Biochemist: The target is fumarate hydratase from Eubacteriales, possibly a single domain of it: MMNVIRIEVPLNRDKVSFLKAGDNVLLNGTVYTGSASAQHKIVETLARGDRFEFDLCDQIIYFVGPSPTKPGHIIGSAGPKANGWIEEYTPKLLAQGLTGIIGKGQCSQSIVDTFKAHRCVFFGAMGGVGALIAKQIVASEVIAYPELGHDAIHRIQIIDFPVVVILDSQGNNYYESAKSKYRRN

The starting minibinder is: GMTFEELQKDFLDLVRKIAKDEKIREDFIEMVSNAKTRQELIQLVMLFAYFDFTDEEEIEAAELYEKLQ

Predicted starting complex, target first:
């Protein structure tokens, strides 16, 4: 009954258009980590007109919570966290050509509209199981802002990383559709 | 294994225990109560875990997700 979709990342626009709010997805490939500190560094770099040495086009950023990484795990042991920067930085990040964000926490309508405008997907990931989700992260490499330590941007390799589509590229919101689906009246 | 009814009850108990926001709590009580399949409960726990909880509360949601597998 429930459809589980296996998707290779980086995520091109055809794959973006295929994904619908409420889809259960297993992500396979490469994504980047983006702590609040790393997001701030990206925005500062853009504001100075400086060039990145990496390309965010068609990439997914995993909005990770603050470190440290637990023993025996590479990164993501704290799982995804909502952060207060999402309203300010997300439009600037999506403008870099991202096709998706992995995170958690409710988004304002302004953010929903931003995801639609940039044809991007917001994937929700389960928190609290950092040890279990960390098993799906099989390699990690610091690629930017090493001065941030564990909060640096990491390029990570993931295998069957479980997410749900919260916001699709057409502006649909899974929480709203779920409320309608299960409404008794 | 646990029955659908036992899993549904565990989910409702968890919602009542950790969802502090009244609107979110009421929405999930209704949605979980009206779910009819284990697969619907899996999808709902993933949505529930999307909200911001304490680390300990997130672990409880994750344990329920594992029971539902």
């Amino acid at each position: 009954m429930m459809n589980v979709i296996r998707i290779e990342v980086p995520l091109n626009r055809d794959k973006v258009s295929f994904l619908k709010a409420g889809d259960n997805v297993l992500l396979n490939g490469t994504v980047y980590t983006g702590s609040a500190s790393a997001q701030h560094k990206i925005v500062e770099t853009l504001a100075r007109g400086d060039r990145f040495e990496f390309d965010l086009c068609d990439q997914i950023i995993y909005f990770v919570g603050p470190s440290p990484t637990k023993p025996g795990h590479i990164i993501g042991s704290a799982g995804p966290k909502a952060n207060g920067w999402i309203e300010e930085y997300t439009p600037k990040l999506l403008a870099q050509g991202l096709t998706g964000i992995i995170g958690k926490g409710q988004c304002s309508q302004s953010i929903v509209d931003t995801f639609k405008a940039h044809r991007c997907v917001f994937f929700g990931a389960m928190g609290g199981v950092g040890a279990l989700i960390a098993k799906q992260i099989v390699a990690s490499e610091v690629i930017a802002y090493p001065e941030l330590g564990h909060d640096a941007i990491h390029r990570i390799q993931i295998i069957d990383f479980p997410v749900v589509v919260i916001l699709d590229s057409q502006g649909n919101n899974y929480y709203e559709s779920a409320k309608s689906k299960y409404r008794r009246n | 294994g646990m029955t659908f009814e036992e899993l549904q009850k565990d989910f409702l108990d968890l919602v009542r225990k950790i969802a502090k926001d009244e609107k979110i709590r009421e929405d999930f009580i209704e949605m979980v109560s009206n779910a009819k399949t284990r697969q619907e409960l899996i999808q709902l726990v993933m949505l529930f875990a999307y909200f911001d909880f304490t680390d300990e509360e997130e672990i409880e949601a994750a344990e329920l997700y594992e029971k539902l597998q």

Structural biologist: All structures and outcomes here are computed rather than measured, with binding changes reflecting how a prediction model scores each variant's interface.

Biochemist: The first round edits the binder with L47E, E58D and Y65F. What happens?

Structural biologist: Computed binding goes down sharply. The model cannot place this binder reliably, so only the old contacts offer clues. L47 lay against target Y174 and Y175, probably a poor setting for a charge, and a shorter aspartate may not match E58's reach to target K81 and K104.

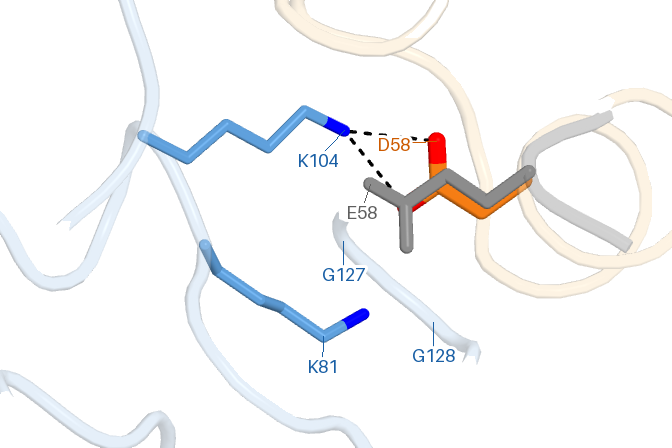
Binder edit E58D with target K81, K104, G127 and G128; close-ups show old side chains in gray, new ones in orange and target residues in blue. Only one of the repeated predictions is pictured each time, with dashes for its possible hydrogen bonds; the description keeps to bonds found in a majority of the models.

Biochemist: Back on the starting design, what about L44M, F51H and Y65F?

Structural biologist: Predicted affinity is much lower. M44 and F65 keep their predecessors' partners, target Y182 and M126. H51 gains a hydrogen bond to target Y175 but leaves Q106, while binder D27 loses its hold on Y175. These modest changes don't readily explain so large a drop.

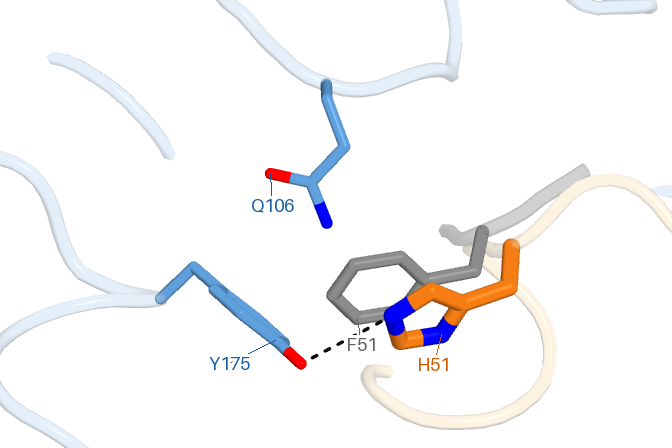
Binder edit F51H with target Q106 and Y175.

Biochemist: And D27E, F51Y and F53S?

Structural biologist: That set is inferior by the score. E27 adds a salt bridge to target K179, and position 53 stays peripheral. However, the backbone hydrogen bonds from binder positions 49 and 51 to target K104 disappear, which may outweigh the gain.

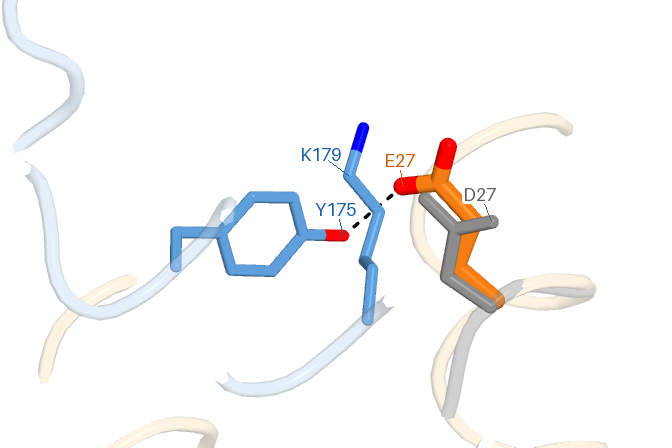
Binder edit D27E with target Y175 and K179.

Biochemist: How do L47I, E58K and A62E fare?

Structural biologist: They are predicted to be very damaging. K58 replaces salt bridges to target K81 and K104 with a positive charge near K104, presumably repulsive. I47 loses target Y175. E62 hydrogen-bonds to the backbone of target G128, but that apparently cannot compensate.

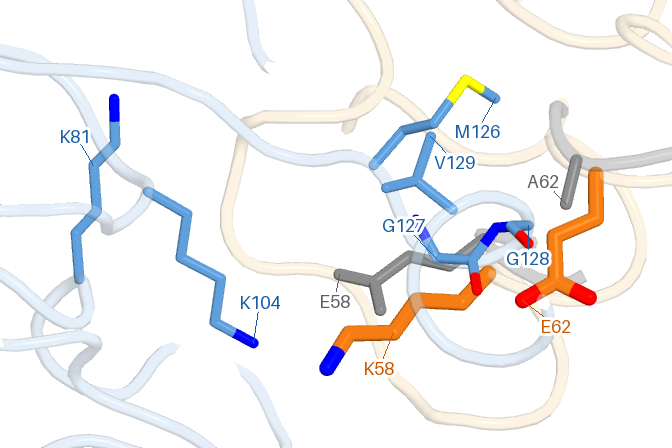
Binder edits E58K and A62E with target K81, K104, G127, G128 and V129.

Biochemist: Suppose E58K comes with D27E and E66Q instead?

Structural biologist: Computed binding goes down. K58 again sits beside target K104, and although binder E27 and D52 form new salt bridges to target K179 and K104, the backbone bonds to K104 are lost. Position 66 only grazes the target. I infer that position 58 is better left negative.

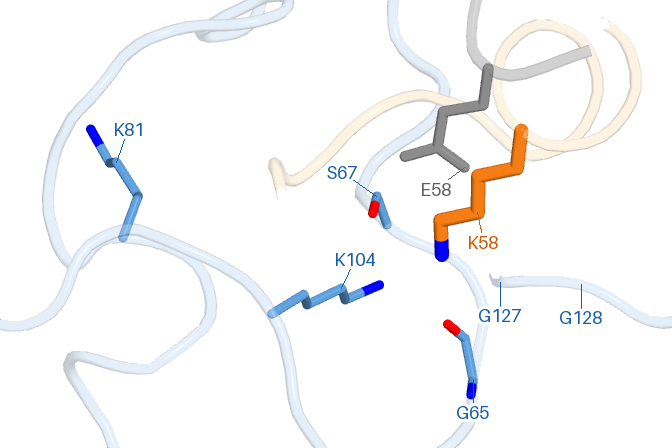
Binder edit E58K with target K81, K104, G127 and G128.

Biochemist: Next come F28S, N34Q and L47M.

Structural biologist: This variant is far less likely to bind, by the model. F28 and L47 both leaned on target Y175, whereas neither replacement holds a lasting contact. Q34 stays against target Y182 but loses the hydrogen bond to its backbone. The binder shifts, plausibly because its hydrophobic support is gone.

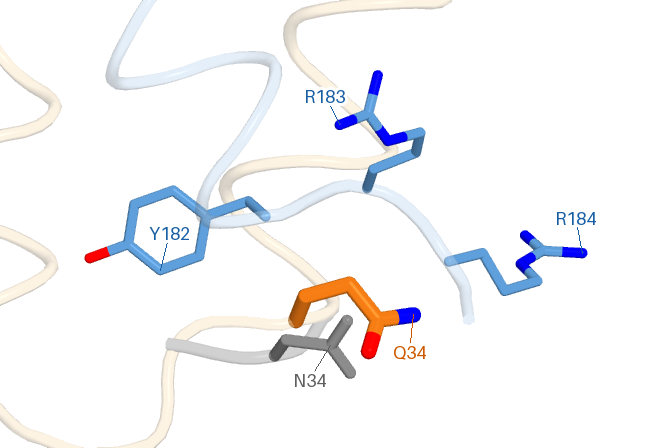
Binder edit N34Q with target Y182, R183 and R184.

Biochemist: What do I24V, Y50T and D55L do?

Structural biologist: Predicted affinity is higher, making this the best design so far. T50 gives up the tyrosine's contacts with target Q106, F122 and I166, but keeps the backbone hydrogen bond to G105 and meets G124. A smaller residue may sit more easily against that glycine-rich surface. V24 remains marginal, and L55 drops the salt bridge to target K81. No edit can be credited alone, and all three carry forward.

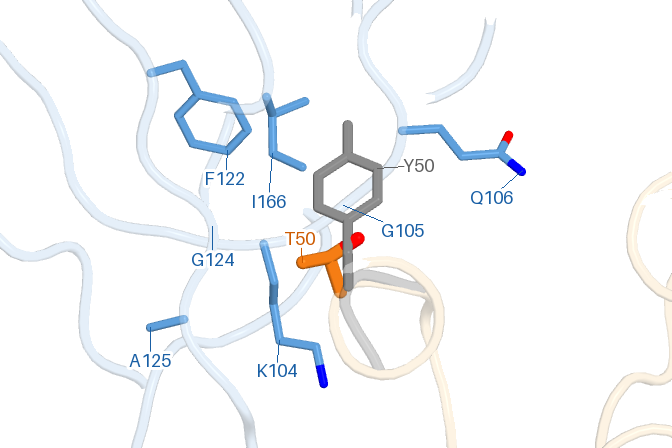
Binder edit Y50T with target K104, G105, Q106, F122, G124 and I166.

Biochemist: On that new background, what about A35R, K36M and L47F?

Structural biologist: They are predicted to be tolerated, with about the same score, and are not kept. F47 extends the leucine's contacts to target I166 and A178, M36 reaches target Y182, and R35 hardly engages. Binder D27 and M31 lose target Y175, perhaps cancelling the gains.

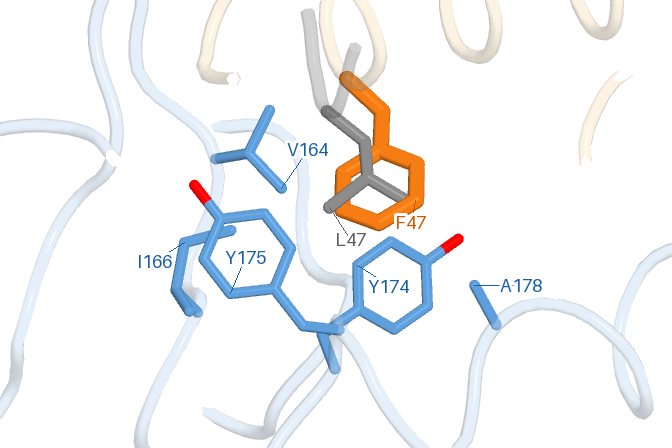
Binder edit L47F with target I166, Y174, Y175 and A178.

Biochemist: And L47V, F51Y and A61G?

Structural biologist: Computed binding is essentially unchanged, so the best design so far stands. V47 keeps both target tyrosines, Y174 and Y175, and adds V164 and I166, suggesting some latitude in hydrophobic size. Y51 retains the phenylalanine's neighbours but loses the backbone bond to target K104. Position 61 remains at the fringe.

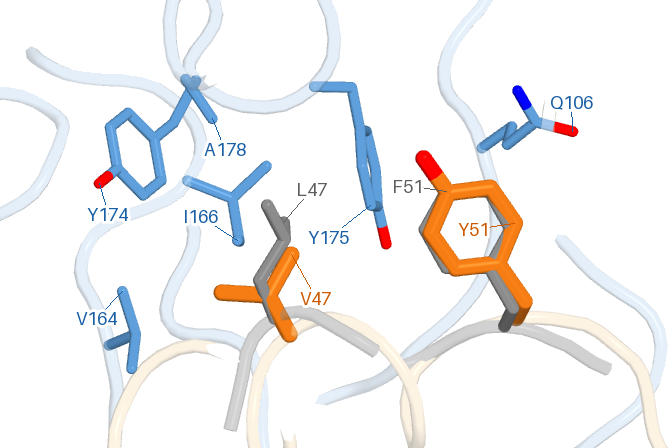
Binder edits L47V and F51Y with target Q106, V164, I166, Y174 and Y175.

Biochemist: Where do D27Y, L47I and E66F land?

Structural biologist: They are far inferior by the score. Y27 abandons the aspartate's partners, target Y175 and K179, for Y174, A178, K181 and Y182. The binder moves, and its M31 loses target Y175, A178 and K179. I47 again misses Y175, so being hydrophobic is apparently no guarantee. F66 gains target L132, seemingly too little to compensate.

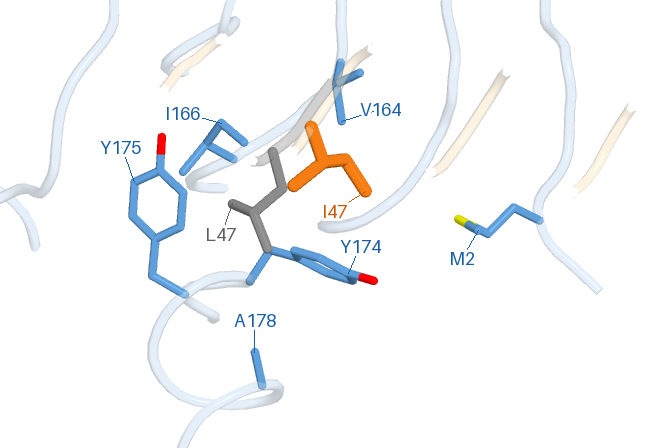
Binder edit L47I with target V164, Y174 and Y175.

Biochemist: What follows from K23R, D27S and L47D?

Structural biologist: Predicted affinity is much lower, and no trustworthy arrangement emerges. As in the first round, an acid replaces the leucine facing the target's tyrosines, and burying a charge is costly. That is my suspect, although D27's hydrogen bond to target Y175 is also at stake.

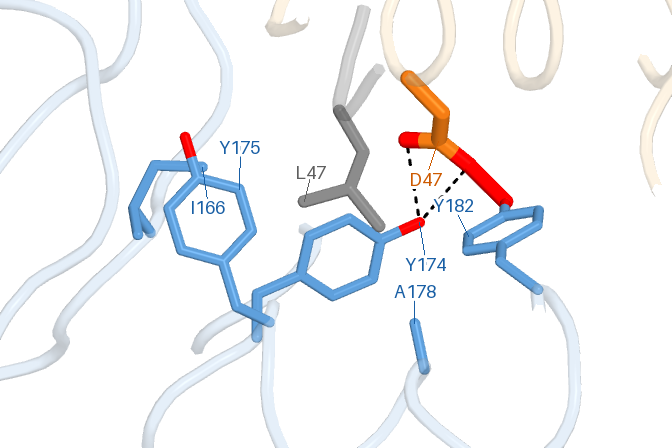
Binder edit L47D with target I166, Y174, Y175 and A178.

Biochemist: How about F28Q, L47H and E66R?

Structural biologist: Computed binding goes down steeply. H47 still touches target Y174 and Y175 and adds A178, but its polar ring may suit that patch poorly. Q28 has no stable partner, R66 stays peripheral, and binder D27 leaves target Y175 and K179 for R183.

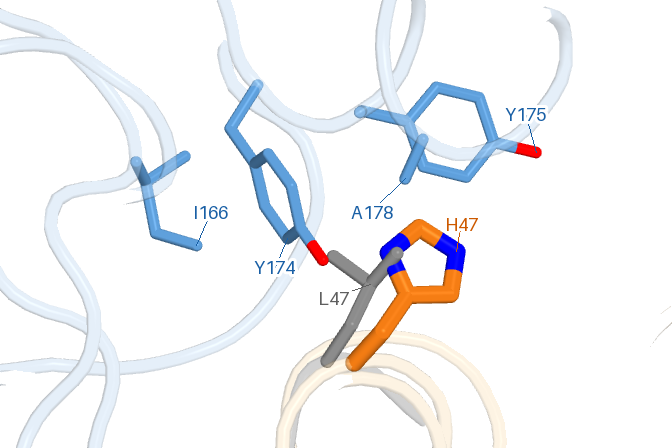
Binder edit L47H with target Y174, Y175 and A178.

Biochemist: Now E30Q, L47V and F51L?

Structural biologist: The model finds this less likely to bind. V47 and L51 preserve the earlier contacts, and position 30 only skims the target. Binder E40 loses its salt bridge to target K181, and M31 loses target Y175, but the contacts give no clear cause.

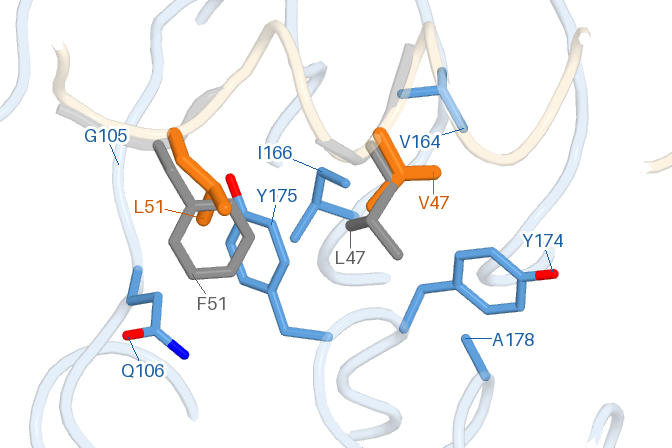
Binder edits L47V and F51L with target Q106, Y174 and Y175.

Biochemist: What is the result of E30K, K36L and F51K?

Structural biologist: The combination is predicted to be strongly damaging. K51 keeps target Y175 but loses Q106 and the backbone bond to K104. L36 picks up target R184, and K30 makes little contact. Both new lysines lie near basic target residues, so repulsion may contribute.

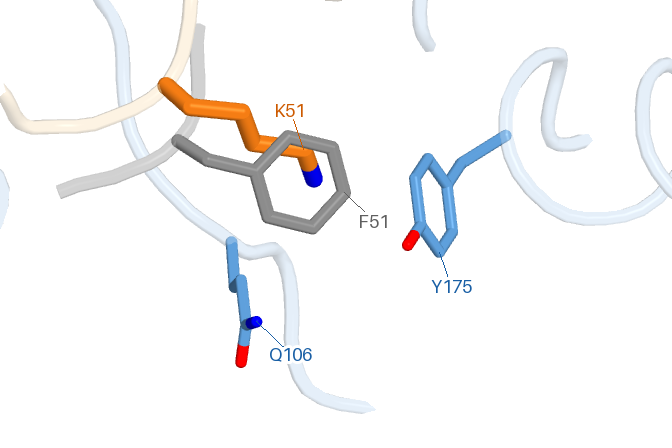
Binder edit F51K with target Q106 and Y175.

Biochemist: And M46K, F51E and L55E?

Structural biologist: They are predicted to be advantageous and are kept. K46 moves from the methionine's partners, target P162, V163 and V164, to M2 and M126, where its long aliphatic stem can make contact. E51 gives up target Y175 and the backbone bond to K104 but hydrogen-bonds to Q106, and its charge may suit the nearby lysine. E55 has no steady partner, while binder D52 gains a bond to the backbone of target N83. The credit cannot be divided among the edits.

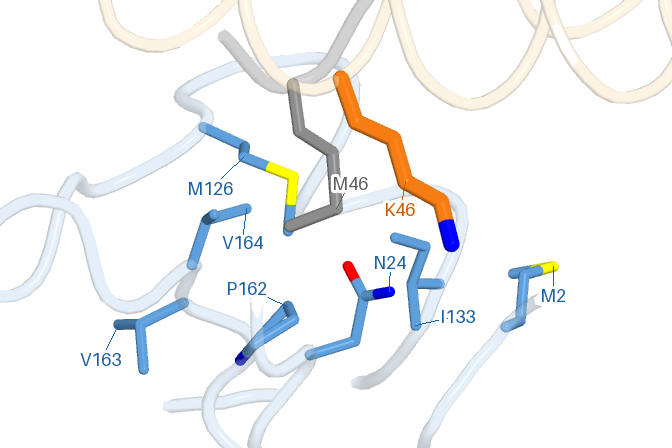
Binder edit M46K with target M2, M126, P162, V163 and V164.

Biochemist: Which design is best overall?

Structural biologist: That last one, carrying I24V, M46K, Y50T, F51E and D55E relative to the start. Its predicted affinity is much higher than the starting design's, and its interface is modelled confidently: GMTFEELQKDFLDLVRKIAKDEKVREDFIEMVSNAKTRQELIQLVKLFATEDFTEEEEIEAAELYEKLQ

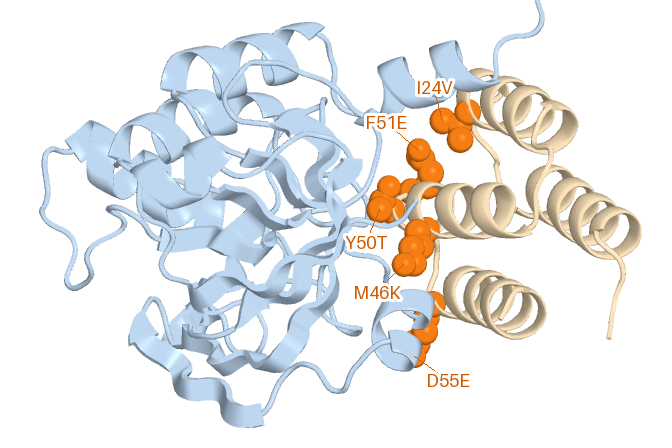
The final complex, with the target pale blue, the binder pale orange and side chains that differ from the start as orange spheres.

Biochemist: So what does this target want from a binder?

Structural biologist: The predictions favor hydrophobic cover for the target helix bearing Y174, Y175, A178 and Y182, supplied by binder F28, M31, L44 and L47. Leucine at 47 serves well, and phenylalanine or valine can be tolerated in some combinations. Around these, the favored design keeps binder D27 bonded to target Y175 and K179, and N34 to the backbone of Y182.

Along target K104 to Q106, the predictions favor backbone hydrogen bonds from binder A49 and a small T50, with glutamate at 51 for Q106 and at 58 for K104. Binder K46, A62 and Y65 cover nonpolar target residues between M126 and I133.

They argue against acids or histidine at binder position 47, polar replacements for F28, and lysine at 51 or 58. Isoleucine or methionine at 47 and replacements for D27 also appear only in lower-scoring designs. Because edits always came in groups, each of these preferences is an inference.